# Mutations in a nanobody designed against the Copine-C C2 domain

An arginine on a short helix marks the site addressed here, on the C2 domain of Copine-C from *Dictyostelium discoideum*. Strands and loops beside it present a mixture of charged and nonpolar side chains. The binder is a nanobody (VHH). All structures and outcomes are computed predictions, and none has been tested experimentally.

Target sequence: VTGKIEISAEEICQTNHHIFLSAEGIGLDKKDLFSSDPYYKIYKTNPNGEQLLVFQSIVIKSNVNPLWPELHMELEKFNGGDMFRELLIEVYDYDSIGAHDLIGITRTTTDAILRGVIEYPLIN

Starting nanobody: QVQLQESGGGLVQPGGSLRLSCAASGTDFGLMLMGWYRQAPGKERELVASILFNGNARYAESVEGRFTISRDNVKNTLYLQMNSLKPEDTAMYYCRDIVTGSWGQGTQVTVSS

Residues are numbered sequentially along each chain, without an antibody numbering scheme. Each trial makes one mutation in the parent, meaning the best design so far, and is compared with it.

## 1. R to P at position 96

The binder's R96, in CDR3, forms a salt bridge with target E86 and lies near the like-charged target R107. Replacing it with proline reduces predicted binding. The variant has no reliable pose, possibly because proline both removes the charge and constrains the backbone.

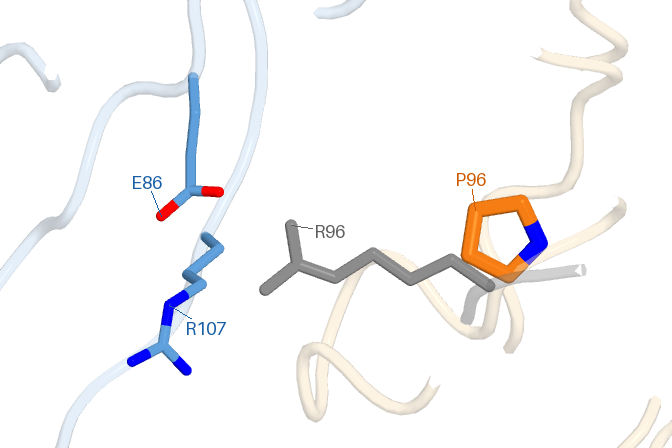
R to P at position 96 with target E86 and R107; in close-ups the old side chain is gray, the new one orange and target residues blue. In every panel, a dashed line is a polar contact in that particular model; the description keeps to bonds found in a majority of the models.

## 2. N to T at position 56

In CDR2, the binder's N56 only grazes target R115. With threonine here, predicted binding is essentially unchanged. T56 packs against the arginine, but closer contact from a neutral side chain apparently adds little, and the mutation is not kept.

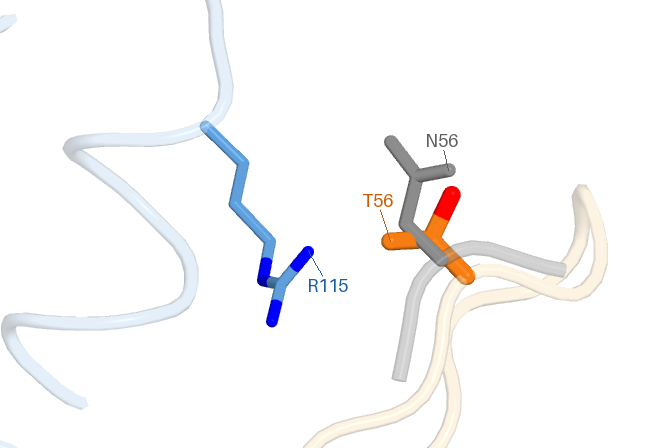
N to T at position 56, with target R115.

## 3. L to P at position 33

The binder's L33, in CDR1, rests against target T108 and A112. The proline variant is inferior by the score and cannot be placed with confidence. Proline has less reach than leucine and may also distort the backbone.

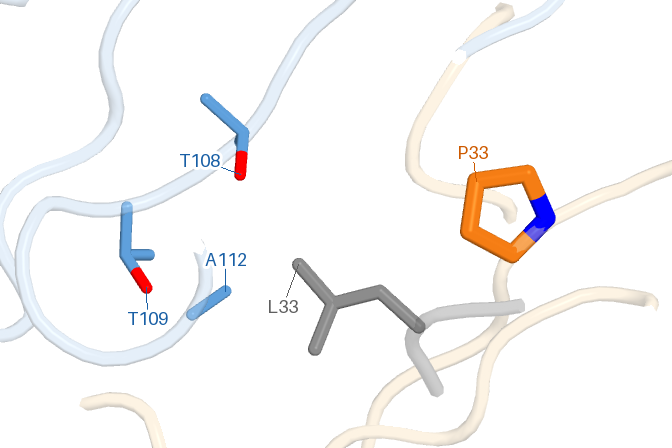
L to P at position 33, with target T108, T109 and A112.

## 4. R to L at position 58

The binder's R58, in CDR2, packs against target F84, D111 and R115, and forms a salt bridge with D111. Leucine is predicted to weaken binding, and no dependable pose emerges. The salt bridge probably matters more than any relief from having two arginines close together.

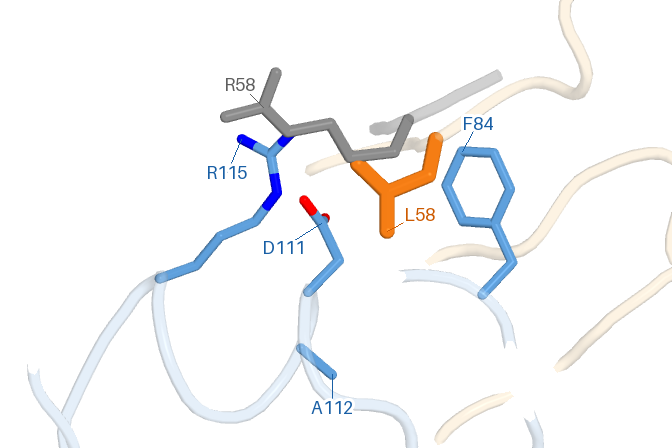
R to L at position 58, with target F84, D111, A112 and R115.

## 5. L to A at position 33

This mutation shortens the binder side chain that lies on target T108 and A112. Predicted binding is reduced, and the pose is uncertain. Alanine is generally easy on a backbone, so the result suggests that leucine's nonpolar bulk is itself useful.

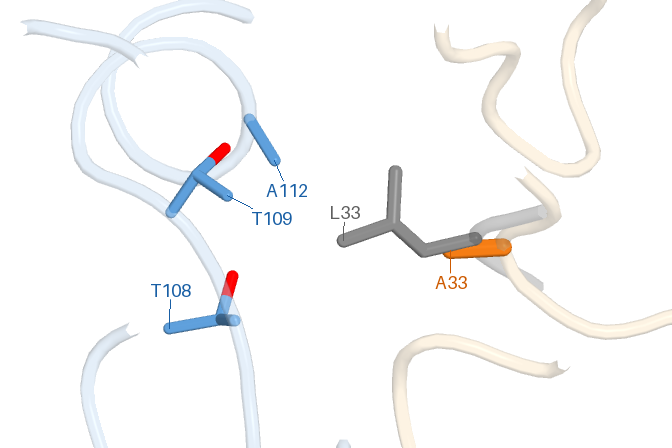
L to A at position 33, with the variant laid onto the parent's pose beside target T108, T109 and A112.

## 6. R to K at position 96

Lysine replaces the binder arginine that pairs with target E86. The variant is about level with the parent by the score. K96 preserves the salt bridge, which suggests that either positive residue can serve here. The parent keeps R96.

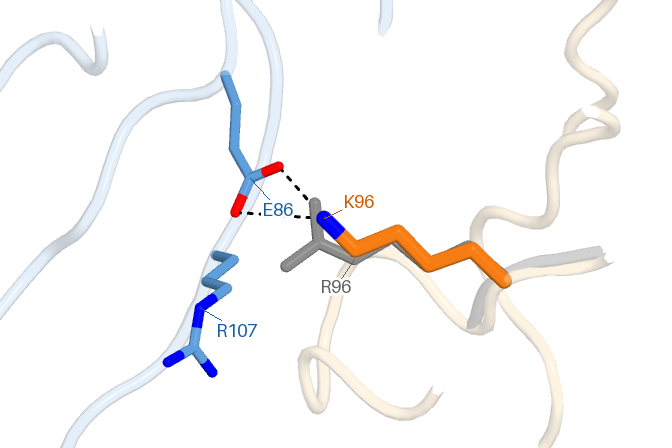
R to K at position 96, with target E86 and R107.

## 7. L to W at position 33

A large aromatic ring takes the place of the binder's leucine against target T108 and A112. The mutation is predicted to weaken binding and leaves the complex without a credible pose. Together with proline and alanine, it points to a space suited to leucine's size and shape.

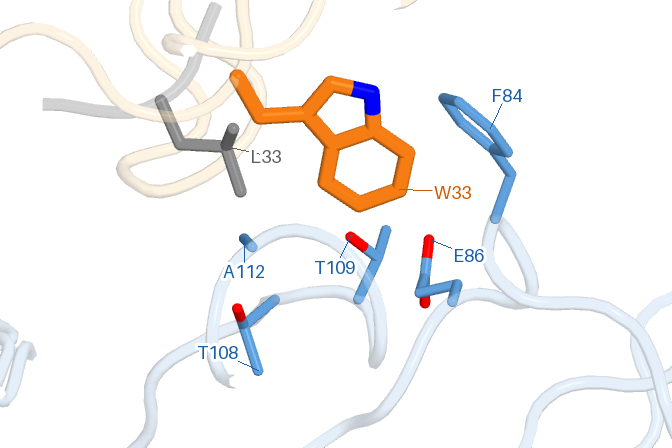
L to W at position 33, with target F84, E86, T108, T109 and A112.

## 8. M to F at position 32

The binder's M32, in CDR1, makes slight contact with target I118 and E119. Phenylalanine leaves predicted binding about the same. Its ring packs on target P121 without evident benefit, and methionine stays.

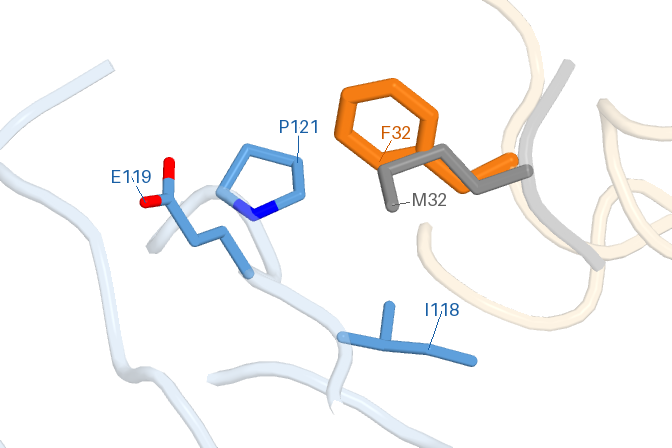
M to F at position 32, with target I118, E119 and P121.

## 9. A to V at position 57

In CDR2, the binder's A57 brushes target R115. The valine variant is neither superior nor inferior by the score. V57 has no consistent target contact. Elsewhere, binder E44 gains a hydrogen bond to the backbone of target N48, while binder R58 stops packing on R115. These shifts may offset each other, and the parent is retained.

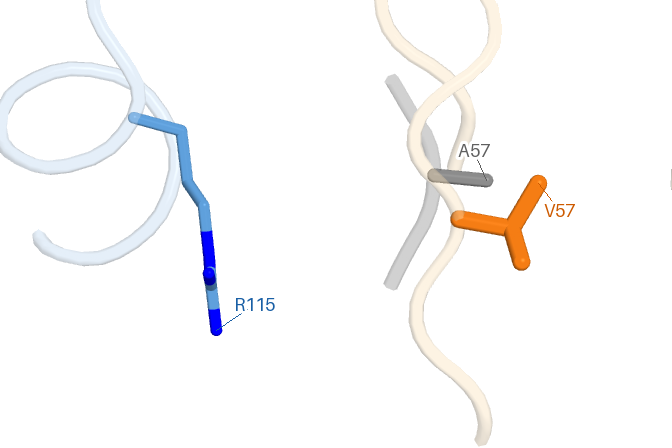
A to V at position 57, with target R115.

## 10. R to Y at position 58

Tyrosine replaces the binder arginine that contacts target F84 and R115 and pairs with D111. Predicted binding is reduced, with no trustworthy pose. Neither an aromatic ring nor leucine substitutes for arginine, consistent with a need for positive charge opposite D111.

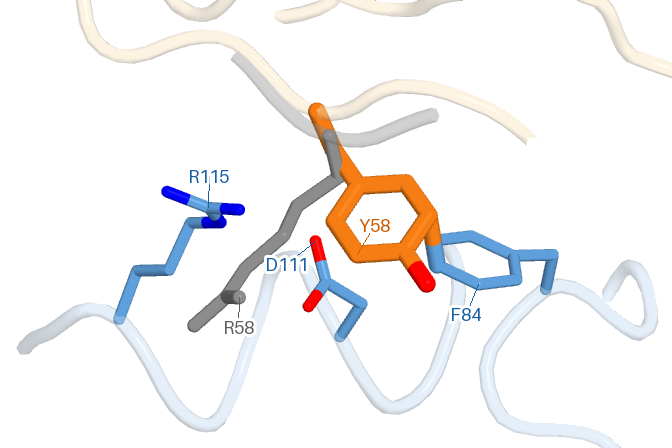
R to Y at position 58, with target F84, D111 and R115.

## 11. N to D at position 56

The binder's N56, in marginal contact with target R115, becomes an acid of similar size. This mutation is predicted to strengthen binding. D56 forms a salt bridge with R115 and a hydrogen bond to it that involves the backbone. Since neutral threonine made no difference, charge is the likely cause. The variant becomes the parent.

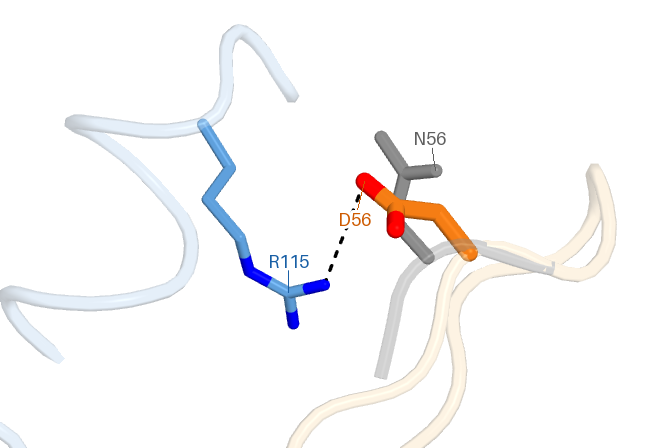
N to D at position 56, with target R115.

## 12. M to L at position 32

In this parent, the binder's M32 lightly touches target V117, E119, Y120 and P121. The leucine variant is superior by the score and is carried forward. L32 makes similarly light contacts, with I118 replacing V117. Its branched shape may fit better, but the contacts do not clearly explain the gain.

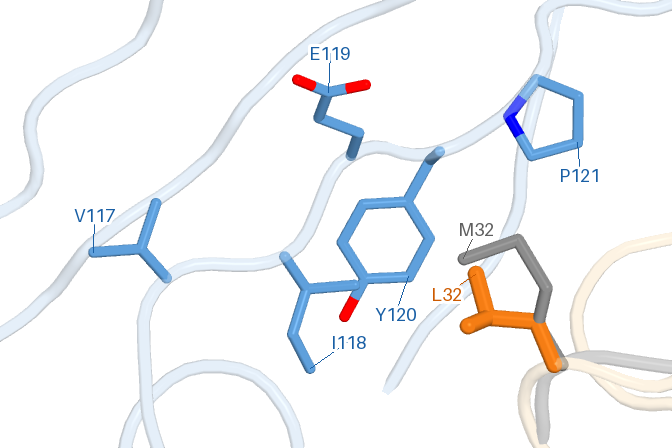
M to L at position 32, with target V117, I118, E119, Y120 and P121.

## 13. Y to F at position 59

The binder's Y59, in CDR2, just reaches target F84. Removing its hydroxyl leaves predicted binding effectively unchanged. F59 keeps the same faint contact, so the hydroxyl seems to contribute little. The mutation is not adopted.

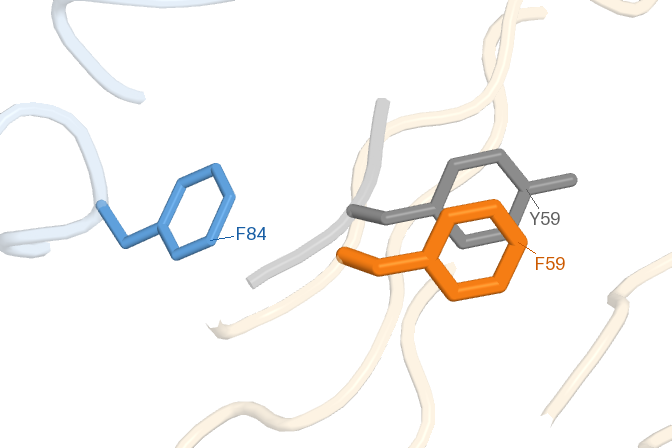
Y to F at position 59, with target F84.

## 14. A to E at position 57

Glutamate replaces the binder alanine that skims target R115. By the score, the variant is comparable to the parent, which stays in place. E57 also only skims the arginine and forms no salt bridge. An acid apparently needs suitable geometry as well as proximity.

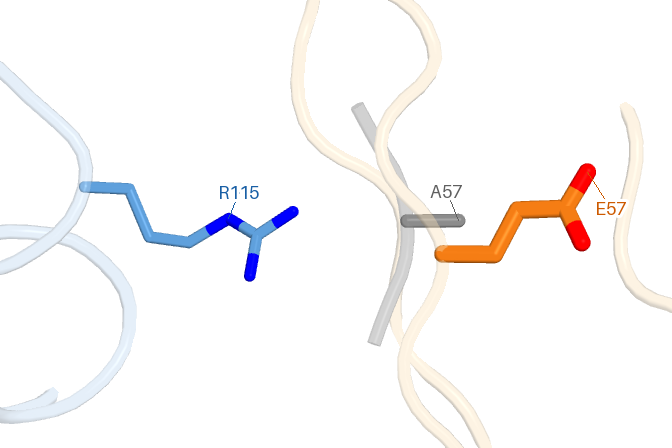
A to E at position 57, with target R115.

## 15. D to K at position 56

The binder's D56 packs on target R115 and holds it through a salt bridge and a hydrogen bond. Reversing the charge greatly reduces predicted binding. K56 loses both bonds and hardly contacts R115, probably because the two positive groups repel. Across this position's variants, negative charge ranks above neutral, and neutral above positive.

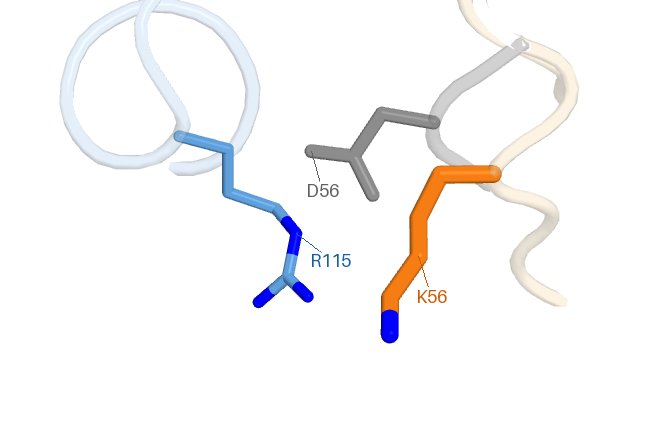
D to K at position 56, with target R115.

## 16. G to S at position 101

In CDR3, the binder's G101 has minimal contact with target R107. Serine is inferior by the score. S101 packs on R107, but two hydrogen bonds involving backbone atoms disappear: binder T100 to R107, and binder D56 to target R115. The added side chain may nudge the nanobody out of alignment.

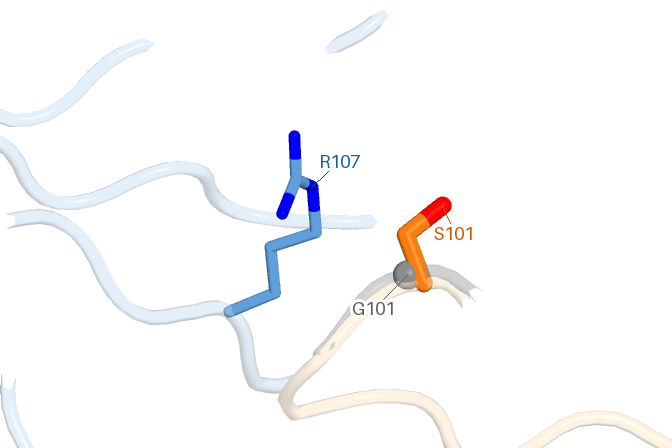
G to S at position 101, with target R107.

## 17. Y to D at position 59

A small acid replaces the binder's tyrosine at the fringe of target F84. Predicted binding is improved, and the variant becomes the parent. D59 still only grazes F84, but the neighboring binder framework residue A60 now packs on it. Removing the ring, which phenylalanine retained, may let this segment settle closer, although an effect of charge cannot be excluded.

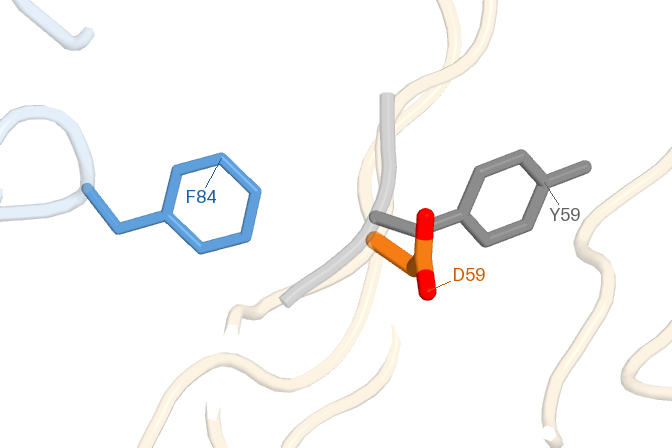
Y to D at position 59, with target F84.

## 18. L to N at position 32

The binder's L32 now packs against target I118 and Y120. Asparagine is predicted to weaken binding substantially. N32 makes only glancing contact with target E119 and P121. It is close to leucine in size, so its polar amide is the likely mismatch with this nonpolar patch.

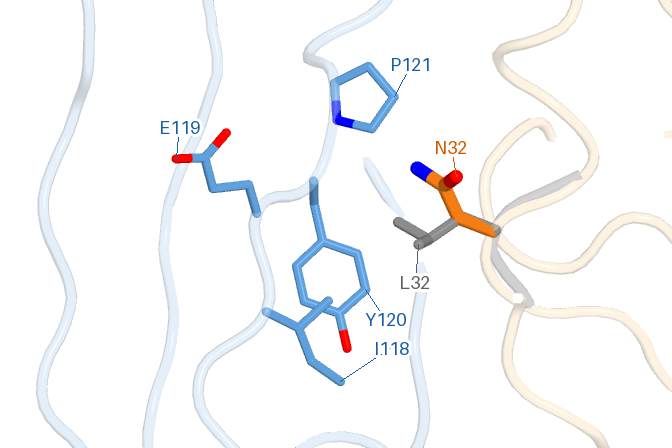
L to N at position 32, with target I118, E119, Y120 and P121.

## 19. L to F at position 32

Phenylalanine is tried again, this time replacing the binder leucine that sits on target I118 and Y120. The variant is inferior by the score. F32 packs on target P121 instead. In the binder's CDR3, I98 loses its packing on target T108, and V99 loses both its packing on Y120 and its backbone hydrogen bond with target R107. The ring may displace this loop, making it roughly a match for methionine but a poorer fit than leucine.

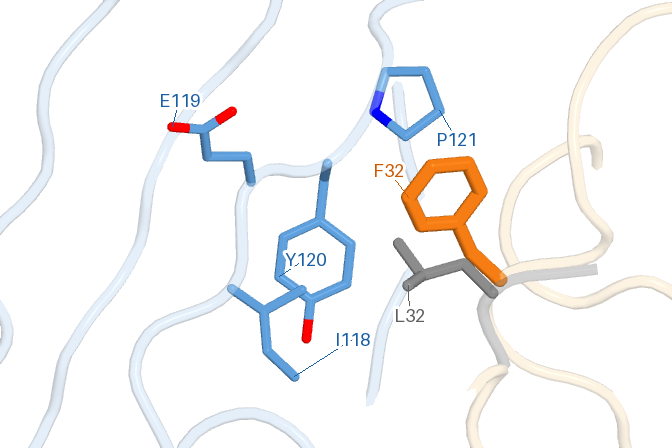
L to F at position 32, with target I118, E119, Y120 and P121.

## Final design and preferences of the site

The best design comes from trial 17 and carries three mutations: M to L at position 32, N to D at position 56, and Y to D at position 59. It is far superior to the starting nanobody by the score, and its interface is predicted with confidence.

Final nanobody: QVQLQESGGGLVQPGGSLRLSCAASGTDFGLLLMGWYRQAPGKERELVASILFNGDARDAESVEGRFTISRDNVKNTLYLQMNSLKPEDTAMYYCRDIVTGSWGQGTQVTVSS

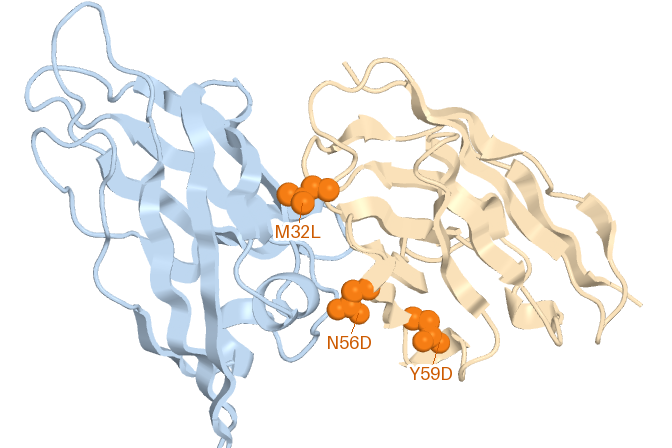
The final complex, with the target in pale blue, the binder in pale orange and the side chains that differ from the start as orange spheres.

The predictions favor three charge pairs: binder D56 with target R115, binder R58 with target D111, and arginine or lysine at binder position 96 with target E86. They also favor leucine at binder position 32, against target I118 and Y120, and at 33, against target T108 and A112. Aspartate is preferred to an aromatic ring at binder position 59, perhaps because it lets binder A60 reach target F84.

The binder's CDR3 completes the modelled interface, with V99 and T100 hydrogen bonding to target R107 and glycine preferred to serine at 101. Binder F29, E44, L47, L52 and I98 add packing but remain untested, while position 57 is indifferent to the substitutions tried. The predictions argue against a positive charge at binder position 56, uncharged residues at 58, proline at 96, a polar amide or aromatic ring at 32, and departures from leucine's size and shape at 33.